# A nanobody against a DUF3572 protein

The target is a DUF3572 domain-containing protein from Paracoccaceae: MAAAGRNSPTDFAEALALKALEFLSRRGDLLNVFLGSTGMSADDLRARLSDPEVLAAAMDFLMLDDRWVVDFATEAGINPEKILAVRRQLPGGDLPHWT

The starting binder is a nanobody: QVQLVESGGGLVQAGGSLRLACIASGRTSLIHAMAWFRQAPGKEREFVAAINWRDGSTYYGESVKGRFTISRDNAKNTVYLQMNRLKPEDTAVYFCAARNISLGPPSSPKGYQFWGQGTQVTVSS

The two are predicted to dock like this:
């Protein structure tokens, strides 16, 4: 039996963000650029893998390039348009409203 | 995917004032902070000021604190730098920068993913 699906949208977003970090780690030196952009060392990242702010930053980094977003979404088996909605579930994801 | 265009630079006498503007376009809804950096010939790029886009928190380099003010107009996706009591040592190319990553120090250029072309500020004695 799969784990119960009562987890919040935030839990899904955090799990997806961890997969995004894994995706970045496998693509050339993207992880190194991410670490430089955030001011973290590799040890800092390893210690903070459950930190929602770090996870949010990983999604922000992924969204810098639409090609990365599409490739990641394909690997993760999700619609690329869902990436922004997922980002909103993480800290700092409340974007300006549209009128 | 964010474009930044600076304006307002020019030549000014020492003691004078200038106001720089930086207009952001493109995917601006992802911007977490905007900043000004400057670079004089032969010197490293220097942090001037930053503003957090959502809560308006501001940060200043020590050499400009008290003289420069960073502000924003969210409706126009514009950041301003009001520069007062200008000195010859403020002469530099001023660059607007944007950070779409929600984590990182405001004063490090590595934390900014998008940059403008720069605008020249020259302060004569």
């Amino acid at each position: 039996m799969a784990a119960a699906g009562r987890n919040s949208p935030t839990d899904f977003a955090e799990a997806l963000a961890l997969k995004a970090l894994e995706f970045l780690s496998r693509r050339g030196d993207l992880l190194n650029v991410f670490l430089g952009s955030t001011g973290m060392s590799a040890d800092d990242l390893r210690a903070r893998l459950s930190d929602p702010e770090v996870l949010a930053a990983a999604m922000d980094f992924l969204m810098l390039d639409d090609r990365w977003v599409v490739d990641f979404a394909t690997e993760a088996g999700i619609n690329p348009e869902k990436i922004l909605a997922v980002r909103r579930q993480l800290p700092g994801g409340d974007l300006p409203h549209w009128t | 995917q964010v474009q930044l265009v600076e304006s307002g630079g020019g030549l000014v006498q020492a003691g004078g004032s200038l106001r720089l503007a930086c207009i952001a376009s493109g995917r601006t809804s992802l911007i977490h902070a905007m900043a000004w950096f400057r670079q004089a010939p032969g010197k490293e790029r220097e942090f001037v000021a930053a503003i957090n886009w959502r809560d308006g928190s501001t940060y200043y380099g020590e050499s400009v604190k008290g003289r420069f003010t960073i502000s924003r107009d969210n409706a126009k996706n514009t950041v301003y730098l009001q520069m007062n009591r200008l000195k010859p040592e403020d002469t530099a190319v001023y660059f607007c920068a944007a950070r779409n990553i929600s984590l990182g120090p405001p004063s490090s250029p590595k934390g900014y993913q998008f940059w403008g072309q720069g605008t020249q500020v020259t302060v004569s004695s």

The site spans several target helices, carrying Ala57, Asp60, Phe61 and Leu64, and a tail running from Gly92 to Thr99. The binder's CDR3 loop lies against the helices, while CDR1 and CDR2 approach the tail. Numbering is sequential along each chain, not an antibody scheme. All structures and outcomes here come from computation, not experiment.

## The middle of CDR3

Problem: Binder Ser29 grazes the target's tail, and binder Ser102 hydrogen-bonds to target Asp60 through both backbone and side chain. If built, would a candidate with S29L and S102A outbind the starting design?

Solution: Probably not; it is predicted to fall short. Leu29 rests against target Trp98, and binder Asn100 gains a hydrogen bond to target Asp60's backbone, but Ala102 hardly reaches Asp60. Losing the serine's bonds is the likely cost, though the changes are not separated.

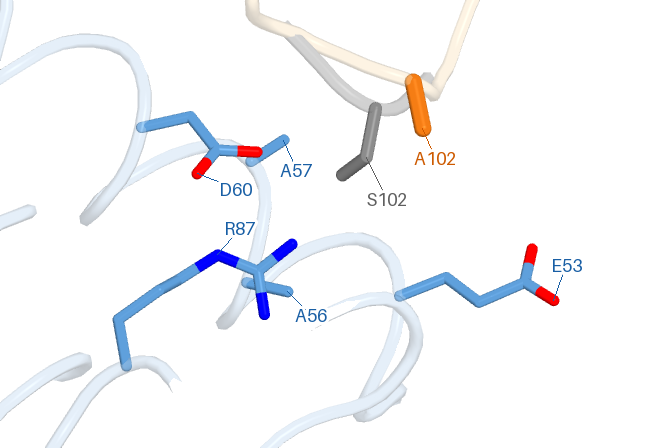
S102A beside target Ala57, Asp60 and Arg87, with the old side chain gray, the new one orange and target residues blue. Here and below, any dashes link polar atoms that lie close in one sampled model; the description keeps to bonds found in a majority of the models.

Problem: Would S102R alone, replacing that same partner of target Asp60, bind less well than the starting design?

Solution: Yes, less well, by prediction. Arg102 forms a salt bridge with target Glu53, hydrogen-bonds to the target's Pro91 backbone and meets its Gly92. Binder Asn100 again bonds to target Asp60, but positions 101 and 102 lose hold of it. The new contacts apparently cannot replace a short hydroxyl's close fit.

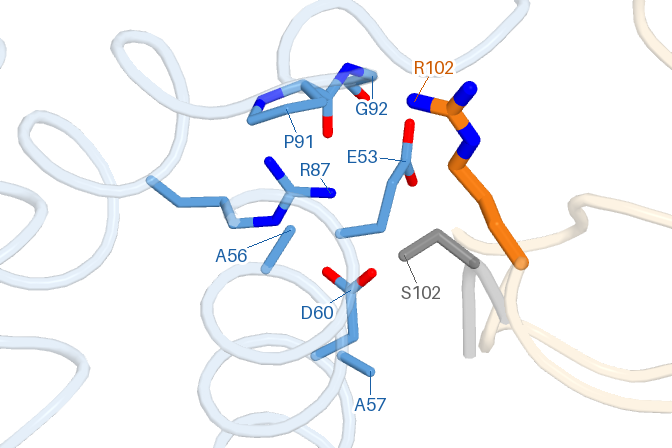
S102R with target Glu53, Asp60, Pro91 and Gly92.

Problem: Is S102P, again replacing the serine bonded to target Asp60, expected to enhance or reduce affinity?

Solution: It is expected to reduce it greatly, and no reliable bound structure emerges. Proline has neither a hydroxyl nor a backbone NH to donate, and may also distort the loop.

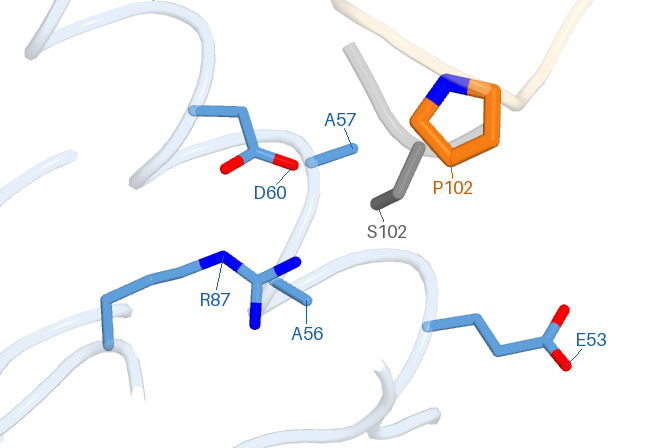
S102P near target Ala57 and Asp60.

Problem: Binder Ser29 skims the tail, while binder Leu103 sits against target Thr38, Met40, Val54 and Ala57. Is S29T with L103W predicted to gain affinity?

Solution: No, predicted affinity drops sharply, and the binder's placement becomes uncertain. Tryptophan may be too bulky for the leucine's hollow, although S29T could contribute.

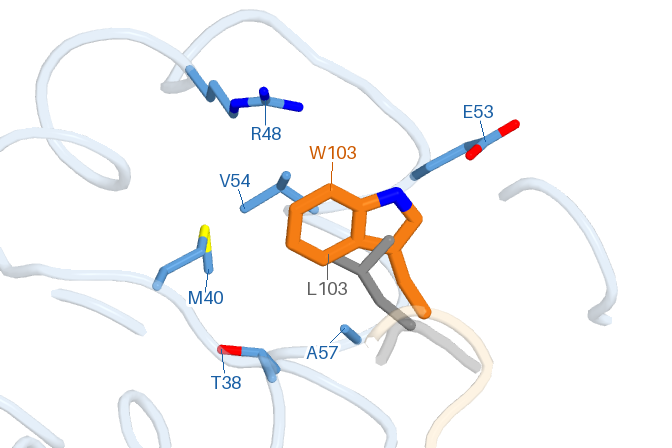
L103W among target Thr38, Met40, Val54 and Ala57.

Problem: What do S102K and L103W together do to binding, replacing both the serine at target Asp60 and the leucine in that hollow?

Solution: Modelled binding becomes far weaker, with no dependable pose. Lost hydrogen bonds and crowding are both plausible causes. The starting design remains the best design so far.

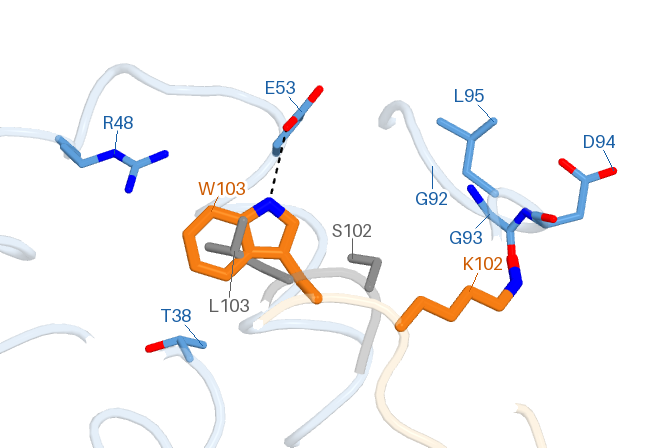
S102K and L103W with target Thr38, Glu53, Gly92 and Leu95.

## The flanks of CDR3 and the CDR1 loop

Problem: Binder Asn100 lies against target Leu64, and binder Ile101 against target Ala57, Asp60 and Phe61. Would a candidate with N100F and I101V beat the best design so far?

Solution: Most likely, yes, and both changes are carried forward. Phe100 covers target Met63 and Leu64, Val101 keeps target Ala57 and Phe61, and binder Arg99 gains a hydrogen bond to target Ser37's backbone. An aromatic ring plausibly suits this greasy patch better than an amide, but the credit belongs to the pair.

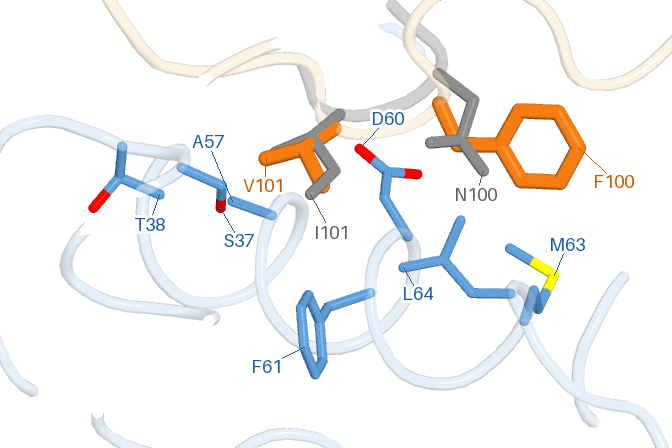
N100F and I101V with target Ala57, Phe61, Met63 and Leu64.

Problem: Binder Gly104 brushes target Ser37 and Thr38, and binder Gln113 leans on target Leu64. Would G104L with Q113N bind less well than the best design so far?

Solution: Yes, far less well in the prediction, which finds no convincing pose. Leucine may not fit where glycine does, or the shorter asparagine may miss target Leu64.

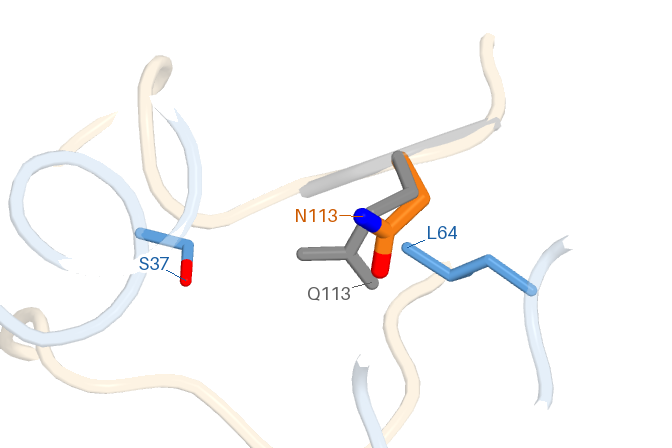
Q113N, laid onto the earlier design's pose, with target Ser37 and Leu64.

Problem: Binder Leu30 contacts target Met63. Is L30G expected to enhance or reduce affinity?

Solution: It is expected to enhance it, and the change is kept. Gly30 only grazes target Leu95; binder Val101 gains contact with target Asp60, while binder Phe114 leaves target Leu64. These contacts do not readily explain the gain, though glycine may let CDR1 settle more comfortably.

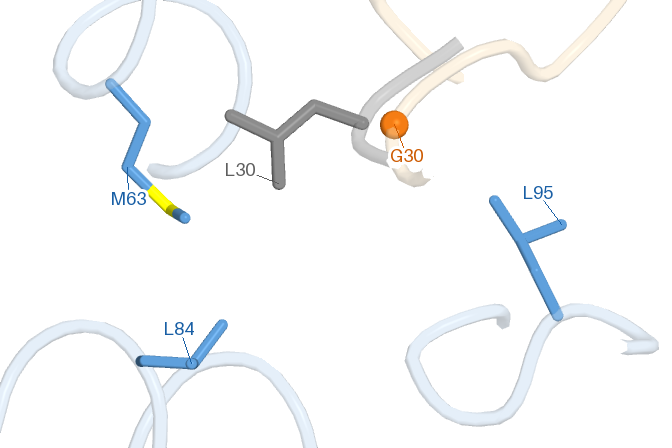
L30G with target Met63, Leu84 and Leu95.

Problem: Binder Ser29 now skims target Leu95 and His97, and binder Gly111 skims target Ser37. Is S29Y with G111A predicted to gain affinity?

Solution: Yes, predicted affinity improves, and both changes join the best design so far. Tyr29 lightly touches target Leu84 and Gly93, and Ala111 stays near target Ser37. Binder Pro105 picks up target Gly39 as binder Leu103 loses target Met40. With so little direct contact, a shift in the loops may be responsible.

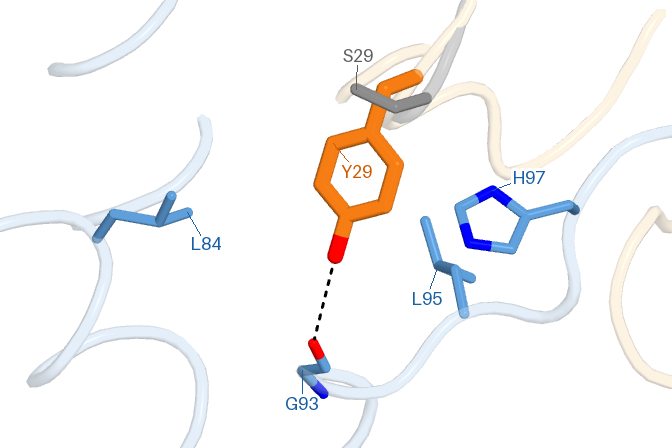
S29Y with target Leu84, Gly93, Leu95 and His97.

Problem: Binder His32 hydrogen-bonds to target Asp60 and touches target Leu95, while binder Gln113 rests on target Leu64. What do H32F and Q113I do to binding?

Solution: Computed binding becomes much weaker, and no trustworthy complex forms. Phenylalanine cannot make the histidine's hydrogen bond, and branched isoleucine may fit poorly at 113; either could matter.

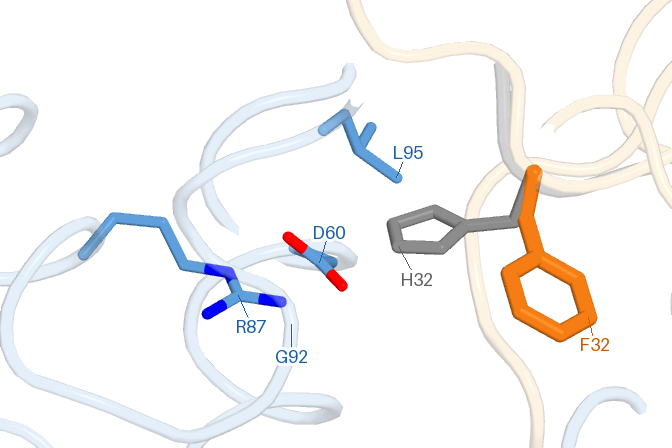
H32F, laid onto the earlier design's pose, with target Asp60 and Leu95.

Problem: Binder Thr28 has slight contact with target Trp98, and binder Gln113 still meets target Leu64. Would a candidate with T28I and Q113K beat the best design so far?

Solution: Probably not; it is predicted to fall far short, without a settled pose. A charge beside hydrophobic Leu64 may be unwelcome. Every candidate replacing Gln113 fares badly, which casts suspicion on that position, but each carries another change.

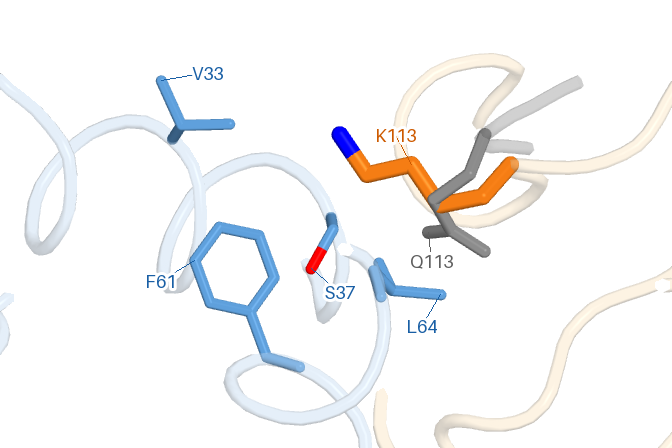
Q113K with target Ser37, Phe61 and Leu64.

## Facing the target's tail

Problem: Would H32W alone, replacing the histidine that touches target Asp60 and Leu95, bind less well than the best design so far?

Solution: No, it is predicted to bind about as well, and His32 stays. Trp32 gives up the hydrogen bond but lies against target Gly92 and Leu95, perhaps an even trade. That bond thus seems dispensable, pointing more toward Q113I in the earlier pair.

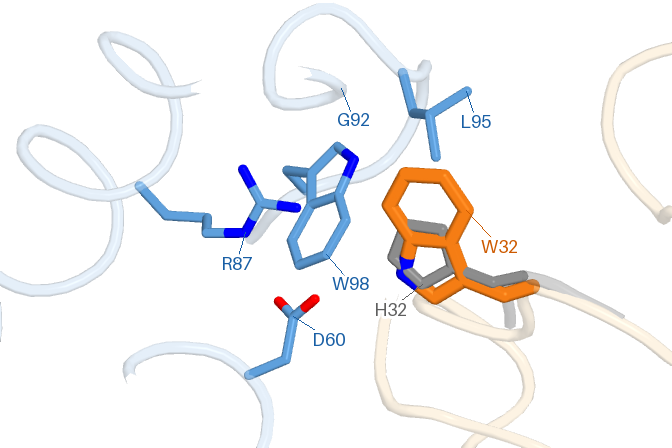
H32W with target Asp60, Gly92 and Leu95.

Problem: Binder Trp53, in CDR2, grazes target Pro96, His97 and Trp98. Is W53Q expected to enhance or reduce affinity?

Solution: It is expected to do neither, and is not adopted. Gln53 settles against target Trp98, suggesting that this loose contact does not need a large ring.

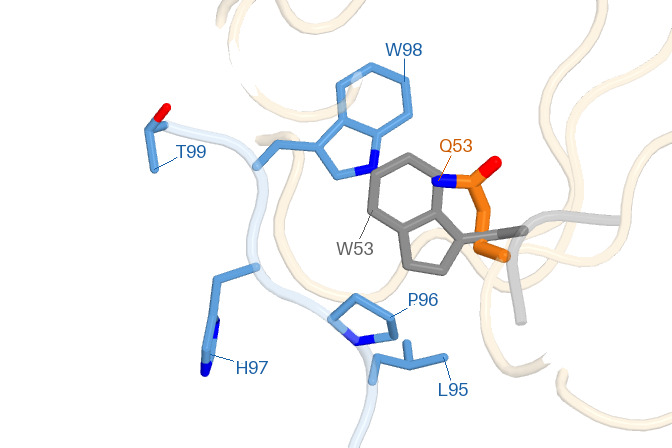
W53Q with target Pro96, His97 and Trp98.

Problem: Binder Arg54 now only skims the tail, while binder Leu103 contacts target Thr38, Glu53, Val54 and Ala57. Is R54Y with L103V predicted to gain affinity?

Solution: No, predicted affinity falls. Tyr54 lies against target Leu95 and Pro96, but Val103 retains only target Thr38 and Ala57. Valine probably underfills the hollow, though the tyrosine may share the blame.

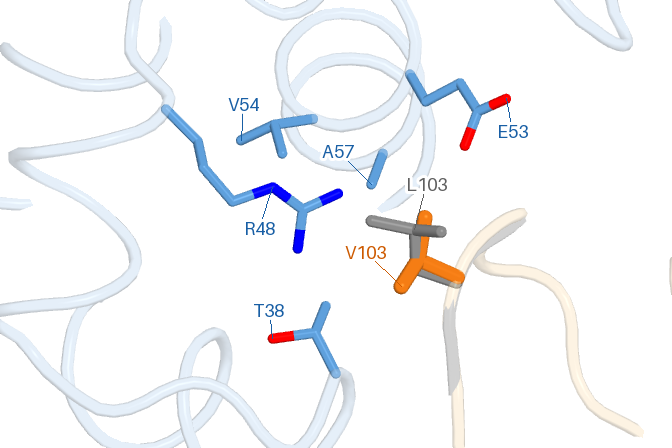
L103V with target Thr38, Glu53, Val54 and Ala57.

## The edges of the helical face

Problem: Binder Arg27 forms a salt bridge with target Asp66, and binder Gly104 sits near target Ser37 and Thr38. What do R27H and G104T do to binding?

Solution: Predicted binding becomes far weaker, and the pose is unreliable. Shorter, mostly neutral histidine would probably lose the salt bridge, while threonine may crowd the glycine's position.

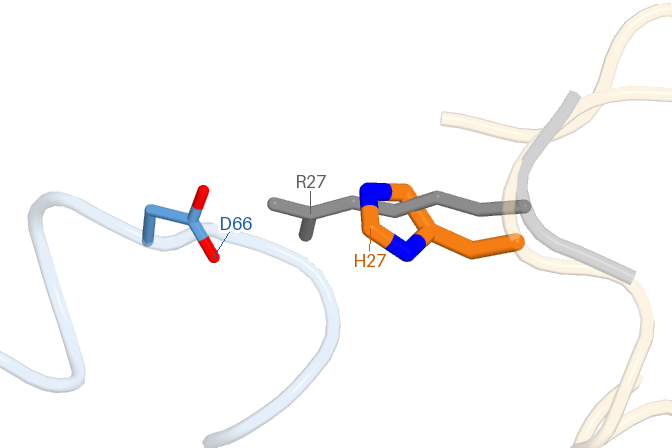
R27H, laid onto the earlier design's pose, with target Asp66.

Problem: Binder Phe100 covers target Leu64, and binder Gly104 borders target Ser37 and Thr38. Would a candidate with F100N and G104L beat the best design so far?

Solution: Probably not; it is predicted to be far worse, with no credible pose. The starting design docks with Asn100, so G104L is the likelier disruption, although it is never tried alone.

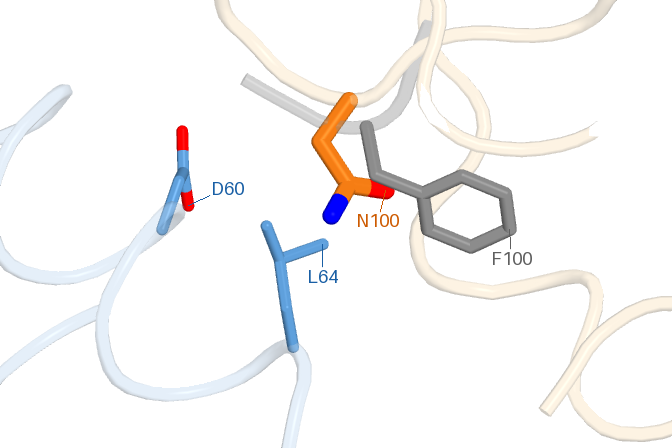
F100N, laid onto the earlier design's pose, with target Asp60 and Leu64.

## What this target wants from a binder

The best design overall carries S29Y, L30G, N100F, I101V and G111A. It has a confidently modelled interface and is predicted to bind far better than the starting design.

Its sequence is: QVQLVESGGGLVQAGGSLRLACIASGRTYGIHAMAWFRQAPGKEREFVAAINWRDGSTYYGESVKGRFTISRDNAKNTVYLQMNRLKPEDTAVYFCAARFVSLGPPSSPKAYQFWGQGTQVTVSS

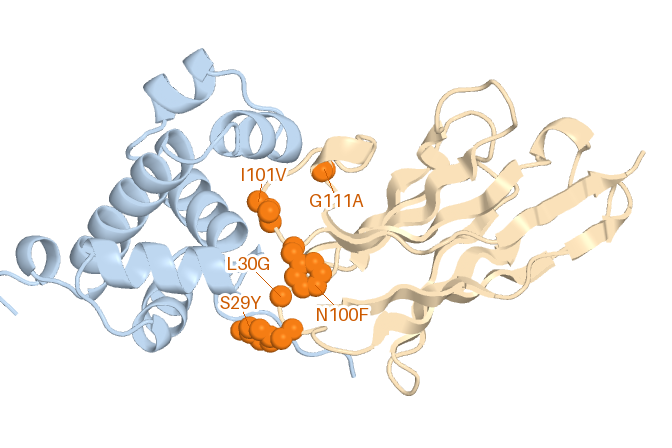
The final complex, with the target pale blue, the binder pale orange and side chains that differ from the start as orange spheres.

The predictions favor a CDR3 that pairs hydrogen bonding with snug hydrophobic packing. Binder Ser102 supplies a hydroxyl and a backbone bond to target Asp60. Around it, binder Phe100 covers target Leu64, binder Val101 meets target Ala57 and Phe61, and binder Leu103 fills the hollow by target Thr38 and Val54. In CDR1, they favor glycine at 30, while positions 32 and 53, facing the tail, each tolerate an alternative.

They also favor keeping binder Arg27 for target Asp66, Gln113 against target Leu64, and side-chain-free Gly104, though that evidence comes from paired changes. The things to avoid are replacing Ser102, especially with proline, and probably a much larger or smaller side chain at 103 or added bulk at 104.